# A minibinder against the acetolactate synthase small subunit

The starting design is a 94-residue minibinder that lays its fourth strand along a strand of the target and rests its second helix against a target helix and nearby loops. The target is the acetolactate synthase small subunit from a Chloroflexia bacterium, possibly just one domain of it. All structures and changes in binding described here come from computation, not experiment.

Target sequence: MQRSHTLVVLVEDQPGVLNRVVSLMRRRHFNIDSITVGHSEQPGLSRMTLIVTGEDNEVEQAGKQLYKLLEVVKVTDIPAEEAITRELVIVKVAAKGPQRSEVIQIAEIYSARILDATPNTLMIQATGSEDHIDSFLAMMKVFGIREMARSGKIAMSRGSMPAKQGRIDRIGDGSYAVAD

Starting design: MKKETRTVDNKYNKIHITLEEVNGKYQLLIVVNQYDDGKPSHSAGLDVSGKNKKKMLKVVDRFIKKAKKVAKDPDKVEDAFLEAADELLQIARE

Computed backbone of the complex, before any changes:
Amino acid sequence: MQRSHTLVVLVEDQPGVLNRVVSLMRRRHFNIDSITVGHSEQPGLSRMTLIVTGEDNEVEQAGKQLYKLLEVVKVTDIPAEEAITRELVIVKVAAKGPQRSEVIQIAEIYSARILDATPNTLMIQATGSEDHIDSFLAMMKVFGIREMARSGKIAMSRGSMPAKQGRIDRIGDGSYAVAD
Amino acid sequence: MKKETRTVDNKYNKIHITLEEVNGKYQLLIVVNQYDDGKPSHSAGLDVSGKNKKKMLKVVDRFIKKAKKVAKDPDKVEDAFLEAADELLQIARE
């Protein structure tokens, strides 16, 4: 049964490492729905969040193969119920005349950030859970969304459930203890 | 607000890039949305902060040029993004 999996891959910042991770997943015929990348809390390490569709056992095997890459420090497949996830969206919204104040008020309600303003439009960034972003977009559709870009997710296990052996078997659980 | 933006909007890709100066550093955000027959198919994102605006923008502009050139091939657009992301992560640590 194919399901969406959230893989968090911690890698050393070396030339070509991101492509090597993605190429491995492609060779195993996974559909990579989303790739999000940024620096991690540890100097020299970056964090990739991959949303992939596949069967549980196939994704588990791919995770094990990722550890064979020299630059891969940790691979975590976070179960959906244990994940805190965030997405980012940028929208360009029609915001002319009296509607402009309404758009700004809604942006404030969603704790969103205005990135750019023209006489007829506002560009707005929102971050949050998938539900938060979906709700935000539904409100903005009322005024007319001229452009929209929605990132993939970044994800982390809930703070009360550290990455120990018992939650994510064999995939880097506990061994990455960031407080090291 | 002082920022620069770059966009690509075509049948296959919507790419949105922002660069904003914050306390002497430049916060760069790249968001890529790919479409197949008008439906969302893939996304990619990069968030980095660095001091070298010129180097960062040079990589960004090269990425945009390549993404437009290979727009119909989602794997090649993704490869261009990954190459750009690799370079930007290195530049941001300088």
């Amino acid at each position: 049964m194919q399901r969406s999996h959230t893989l968090v891959v911690l890698v050393e910042d070396q030339p070509g490492v991101l492509n090597r991770v993605v190429s491995l997943m492609r060779r195993r015929h996974f559909n990579i729905d989303s790739i999000t990348v940024g620096h991690s809390e540890q100097p020299g390490l970056s964090r990739m969040t991959l949303i992939v569709t596949g069967e549980d056992n196939e994704v588990e095997q791919a995770g094990k193969q990722l550890y064979k890459l020299l630059e891969v420090v940790k691979v975590t497949d976070i179960p959906a119920e244990e994940a805190i996830t965030r997405e980012l969206v940028i929208v360009k919204v029609a915001a002319k005349g009296p509607q402009r104040s309404e758009v700004i008020q809604i942006a404030e309600i969603y704790s969103a950030r205005i990135l750019d303003a023209t006489p007829n439009t506002l560009m707005i960034q929102a971050t949050g859970s998938e539900d938060h972003i979906d709700s935000f977009l539904a409100m903005m559709k009322v005024f007319g969304i001229r452009e929209m870009a929605r990132s993939g997710k970044i994800a982390m296990s809930r703070g009360s459930m550290p990455a120990k052996q018992g939650r994510i078997d064999r995939i880097g659980d506990g061994s990455y203890a960031v407080a090291d | 607000m002082k920022k620069e933006t770059r966009t690509v909007d075509n049948k296959y890709n919507k790419i949105h890039i922002t660069l904003e100066e914050v306390n002497g550093k430049y916060q760069l955000l790249i968001v890529v949305n790919q479409y197949d027959d008008g439906k969302p198919s893939h996304s990619a994102g990069l968030d980095v902060s660095g001091k070298n605006k010129k180097k960062m923008l040079k990589v960004v502009d090269r990425f945009i040029k390549k993404a437009k050139k290979v727009a119909k091939d989602p794997d090649k657009v993704e490869d261009a993004f990954l190459e750009a992301a690799d370079e930007l992560l290195q530049i941001a640590r300088e």

Binder S43, G45 and D47 pair through their backbones with target D33, I35 and V37. On the helix, binder D75, E78 and D79 form salt bridges with target R26, L82 lies against target L18 and V22, and L89 and R93 reach target H39. Binder H16, V31 and N33 meet a separate target stretch, A149 to S151. Each trial edits the current lead, which at first is this design.

Trial 1. The edits are H42→V + L46→V + L89→Q + R93→E. Binder H42 hydrogen-bonds to target N31 and I32, L46 touches target V37, L89 lies against target G38 and H39, and R93 forms a salt bridge with target D13. In a word, the prediction is worse, and by a wide margin. The variant has no reliable modelled placement. Putting a negative charge near target D13 and trimming hydrophobic contact could both hurt, but the four edits cannot be separated.

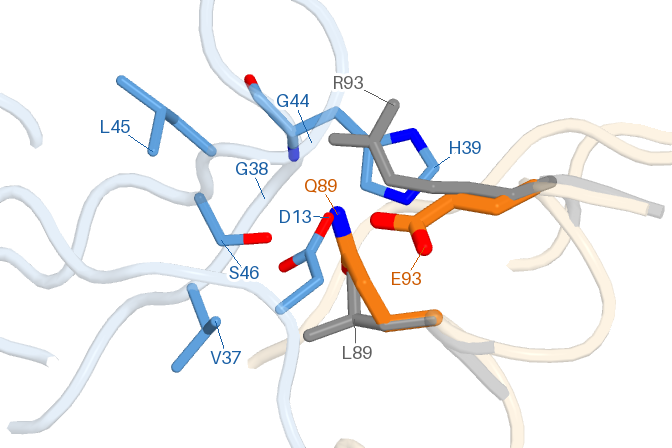
R93→E and L89→Q, with the variant laid onto the earlier design's pose near target D13, G38 and H39, showing old side chains in gray, new ones in orange and target residues in blue. Here and below, any dashes link polar atoms that lie close in one sampled model; only those that persist from model to model count as bonds in the text.

Trial 2. A92→S changes a helix residue that only grazes target H39. Taken alone, the variant is predicted to bind about as tightly as the current lead. The serine hydrogen-bonds to target H39, but binder L89 and R93 lose contact with that histidine, so the changes may cancel. A92 stays.

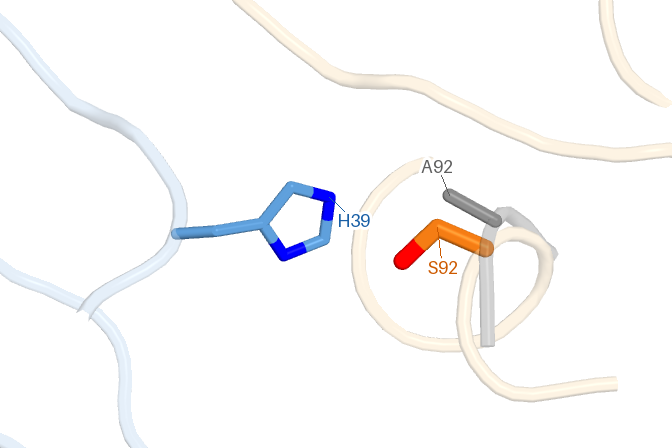
A92→S beside target H39.

Trial 3. S43→T alters a strand residue that pairs with target D33 and I35 and hydrogen-bonds to target S34. The modelling counts it as a gain for binding. Threonine keeps the backbone pairing and exchanges the S34 bond for contact with target S151. Its branched side chain suits a strand, and the extra methyl probably improves the fit. This variant becomes the current lead.

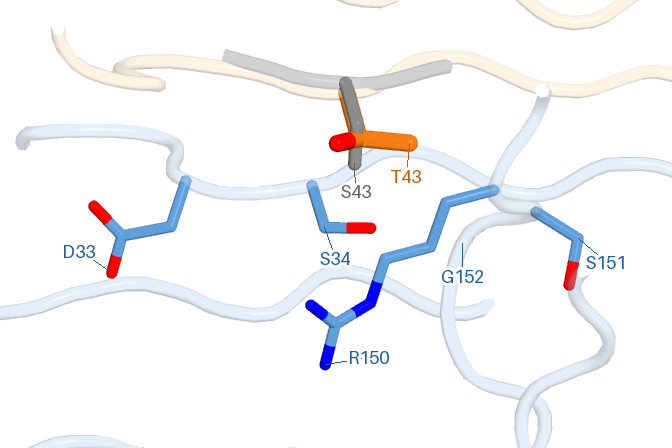
S43→T among target D33, S34 and R150 to G152.

Trial 4. G45→S adds a side chain where the binder meets target I35 and V37 through backbone alone. The predicted result, in a word, is better. The pairing holds, and the serine touches target S151 and hydrogen-bonds to the backbone of target G152. It likely fills space that glycine leaves empty and stiffens the strand, although binder R93 loses its salt bridge to target D13. The edit is carried forward.

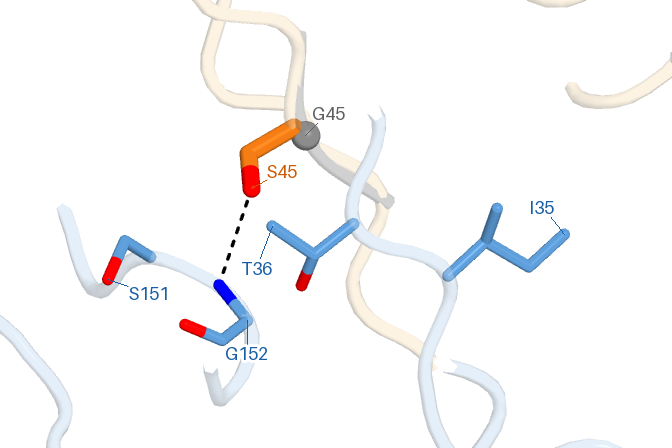
G45→S with target I35, T36, S151 and G152.

Trial 5. S45→T enlarges that serine, with its strand pairing and its contacts to target S151 and G152. On its own, this variant is expected to bind about as well as the current lead. Threonine preserves those interactions and also touches target T36. A small hydroxyl-bearing side chain seems to be enough here, so the lead keeps serine.

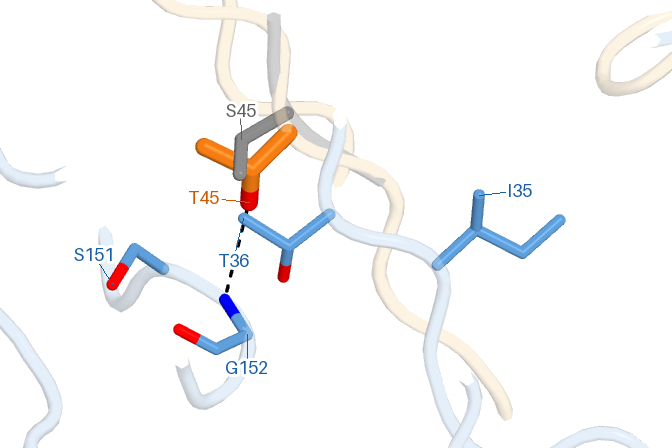
S45→T with target I35, T36, S151 and G152.

Trial 6. V31→R replaces a third-strand valine that sits against target A149, R150 and S151. The prediction is a large loss for binding. Of these, arginine retains only R150, and binder T43 also loses touch with target S151. A long, positive side chain probably fits this close-set patch poorly, especially beside a target arginine. V31 stays.

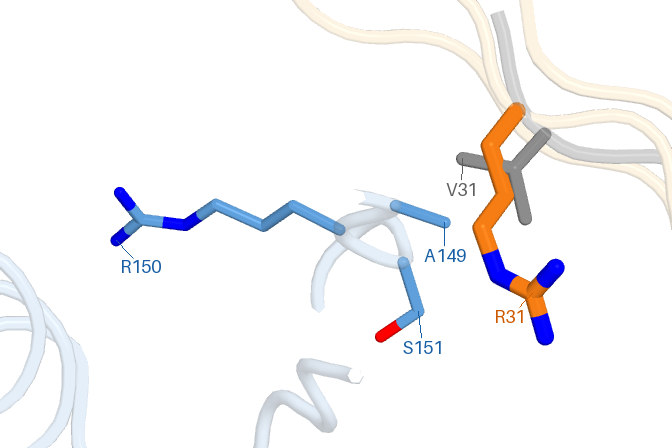
V31→R facing target A149, R150 and S151.

Trial 7. The edits are Y35→K + E78→A + F81→L + L82→N. Binder Y35 and F81 only brush target M148 and V37, respectively, while E78 forms a salt bridge with target R26 and L82 covers target L18, N19 and V22. Summed up, the computed outcome is much worse. No dependable bound arrangement emerges. Removing a salt bridge and making a hydrophobic contact polar are plausible causes, and losing two aromatics might disturb the binder's own fold, but no single edit can be blamed.

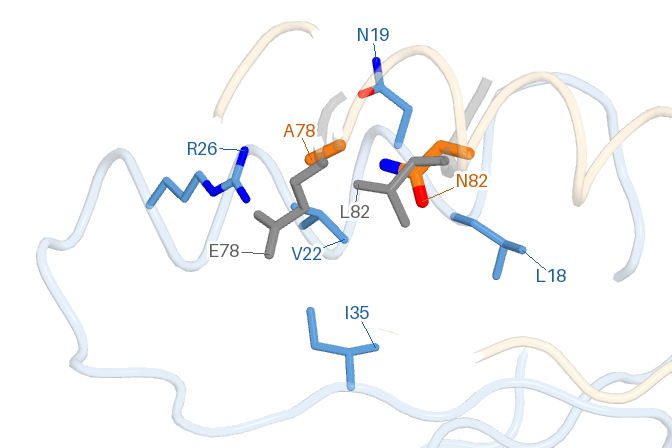
L82→N and E78→A near target L18, V22, R26 and I35.

Trial 8. D75→F swaps out a helix aspartate that lies against target R26 and forms a salt bridge with it. By itself, the variant is predicted to hold the target about as tightly as the current lead. The salt bridge goes, but the ring still rests on the arginine. That contact may compensate, and binder E78 and D79 remain available to balance the charge. The edit is not kept.

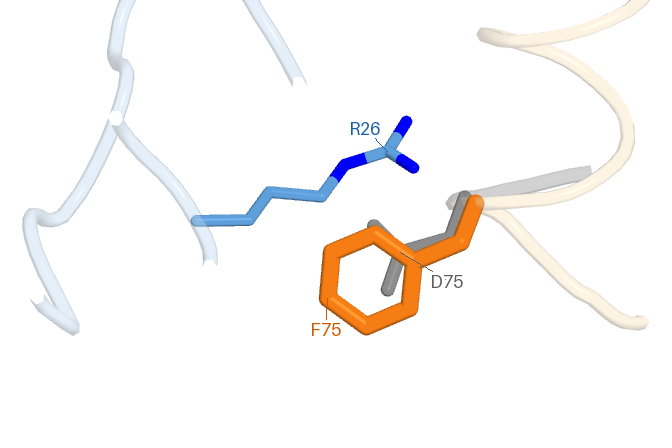
D75→F beside target R26.

Trial 9. L82→F changes the leucine that meets target L18, N19 and V22. This comes out as a predicted loss for binding. Phenylalanine keeps L18 and V22 and reaches target I35 in place of N19. Meanwhile, binder E78 loses contact with target I35, and binder S45 loses its bond to target G152. The ring may be too bulky, nudging the rest of the interface out of position.

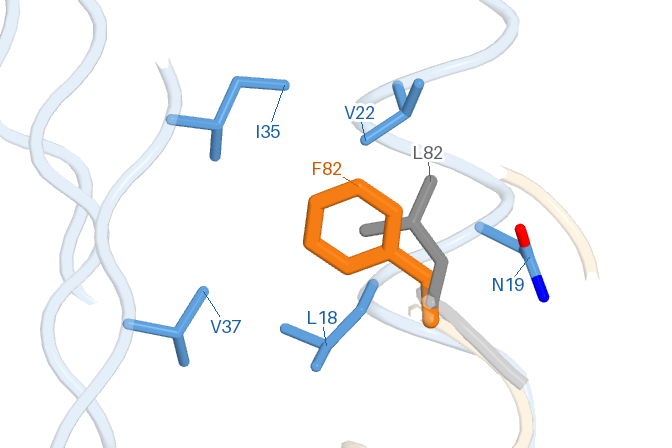
L82→F among target L18, N19, V22, I35 and V37.

Trial 10. L82→Y replaces the same leucine, again starting from its contacts with target L18, N19 and V22. In a word, predicted binding is worse. Tyrosine touches the same residues as phenylalanine, and the bond from binder S45 to target G152 disappears again. The matching results suggest that the ring's size or shape matters more than the hydroxyl. L82 stays.

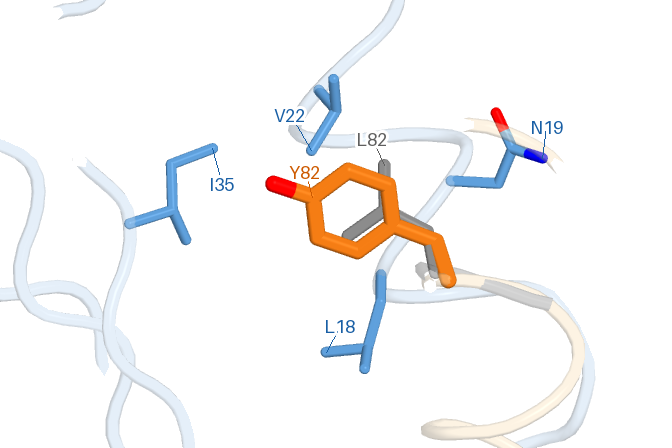
L82→Y among target L18, N19, V22 and I35.

Trial 11. S49→T alters a fourth-strand residue that makes a backbone hydrogen bond with target H39. Taken alone, the variant is expected to match the current lead in binding. The bond persists and nothing new forms, as might be expected when a contact does not depend on the side chain. The lead is unchanged.

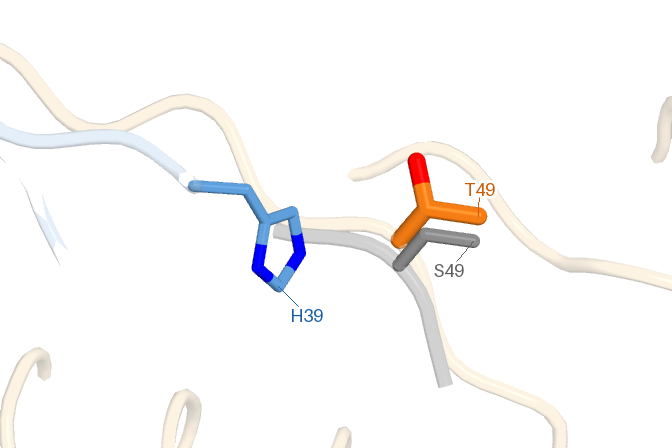
S49→T beside target H39.

Trial 12. N33→D replaces a third-strand asparagine that hydrogen-bonds to the backbone of target R150. The modelling marks it as a loss for binding. The aspartate makes only glancing contact with target M148 to R150, and the binder's links from T43 to target S151 and from S45 to target G152 also go. The asparagine probably donates its bond to a backbone carbonyl, which a charged aspartate cannot do. N33 stays.

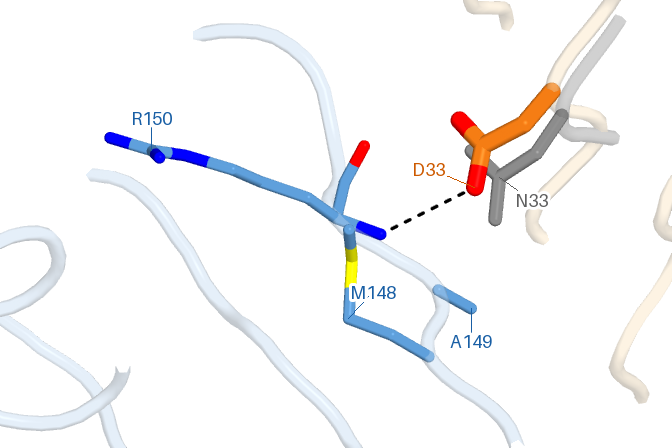
N33→D near target M148, A149 and R150.

Trial 13. The edits are H42→K + T43→S + S45→G + D86→E. Binder H42 touches target I32 to I35, T43 and S45 pair with the target strand and reach target S151, and D86 bonds to the backbone of target G16. The one-word prediction is worse. Glutamate extends its backbone bonds across target G16 to N19, but lysine hardly meets the target, and positions 43 and 45 keep only their strand pairing. Undoing two earlier gains is the likeliest cause, though this combination cannot establish it.

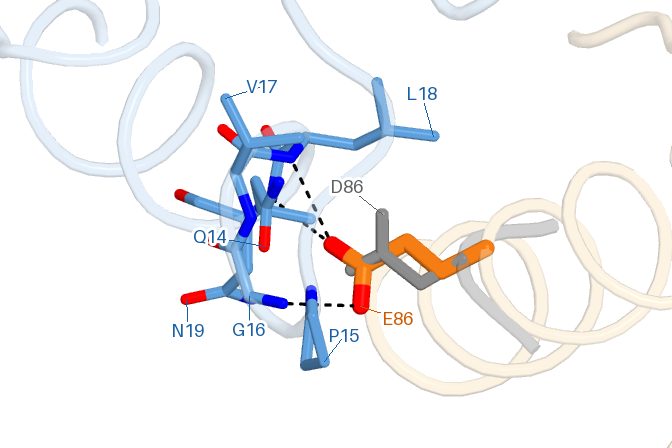
D86→E beside target Q14 to N19.

Trial 14. D86→E now comes singly, replacing an aspartate that bonds to target G16 and lies against G16 and L18. On its own, this variant is predicted to bind about as tightly as the current lead. Glutamate again bonds to the target backbone from G16 to N19, where the start of a helix suits a negative charge. The longer side chain's flexibility may offset those added bonds. D86 stays, and the previous trial's loss probably lies with the other edits.

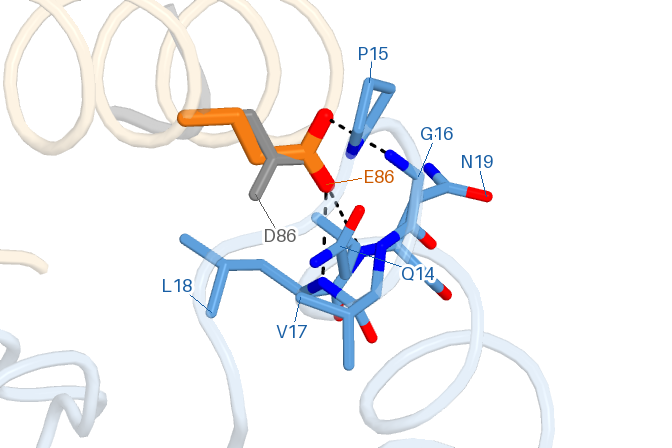
D86→E with target G16, V17, L18 and N19.

Trial 15. D75→Y returns to the aspartate that forms a salt bridge with target R26. The prediction makes it a non-event for binding. Like phenylalanine, tyrosine lies against the arginine with no salt bridge, and its hydroxyl brings no evident benefit. The lead keeps D75.

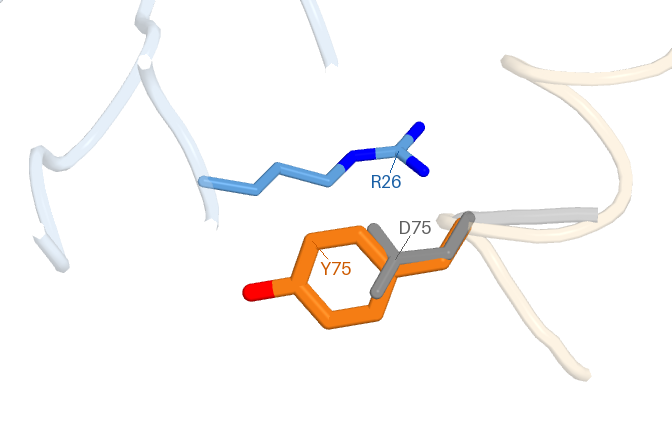
D75→Y beside target R26.

Trial 16. The edits are H42→K + S45→T + D47→F + A92→G. Binder H42 contacts target I32 to I35, S45 pairs with the target strand and reaches target S151 and G152, D47 pairs with target V37, and A92 skims target H39. In a word, the computed outcome is better. T45 and F47 both rest against target T36 and preserve the strand pairing, while K42 and G92 make little contact. Binder L89 also regains target G38 and H39. Since S45→T alone is neutral, the new ring over T36 is a plausible contributor, but it is never tested separately. All four edits enter the current lead.

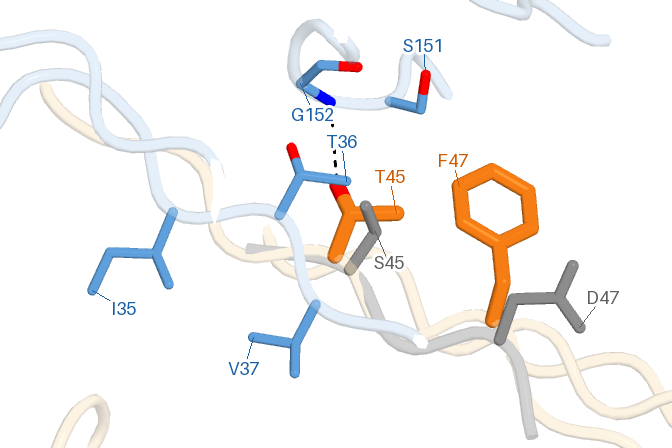
S45→T and D47→F with target I35 to V37, S151 and G152.

Trial 17. D75→I removes the aspartate's salt bridge to target R26 in the updated lead. Taken alone, the variant is expected to bind about as well as the current lead. Isoleucine still touches the arginine, while binder L82 and D86 shed some target contacts. With three uncharged replacements tolerated, neither a charge nor a ring appears necessary here. The edit is not kept.

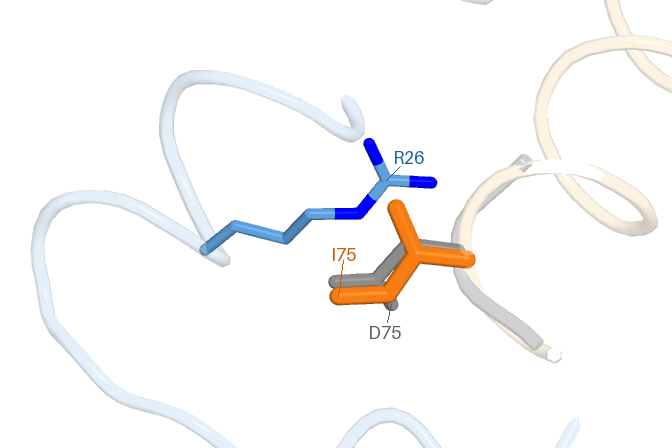
D75→I beside target R26.

The best design is the trial 16 variant, which differs from the start by H42→K + S43→T + G45→T + D47→F + A92→G. It is predicted to bind far better than the starting design, and its modelled interface is confident.

Final design: MKKETRTVDNKYNKIHITLEEVNGKYQLLIVVNQYDDGKPSKTATLFVSGKNKKKMLKVVDRFIKKAKKVAKDPDKVEDAFLEAADELLQIGRE

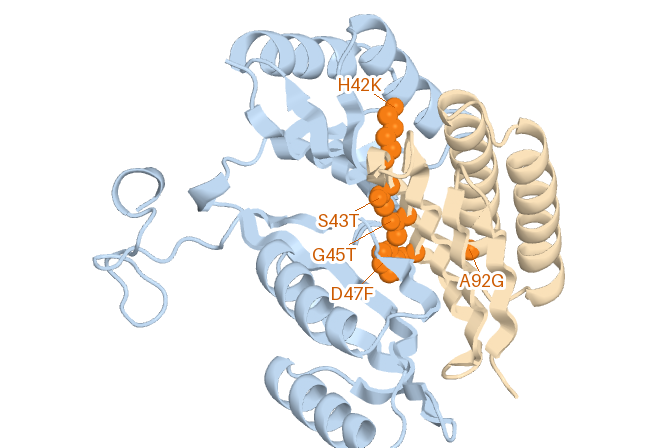
The whole final complex, with the target in pale blue, the binder in pale orange and side chains that differ from the start as orange spheres.

The predictions favor a binder strand paired with target D33 to V37, with side chains that also engage target S151 and G152. That means threonine at binder position 43 and serine or threonine, rather than glycine, at 45. Phenylalanine at 47 fits over target T36, though its support comes only from a combined edit. Beside target A149 to S151, they favor a compact hydrophobic residue at binder position 31 and a neutral hydrogen-bond donor at 33.

On the binder helix, the predictions favor leucine at 82 against target L18 and V22, and accept either acidic residue at 86. Positions 49, 75 and 92 tolerate the replacements tried. The edits to avoid are arginine at 31, aspartate at 33 and aromatic rings at 82. Binder L46, E78, L89 and R93 are sensible to retain, but the evidence is weaker because they change only within groups of edits.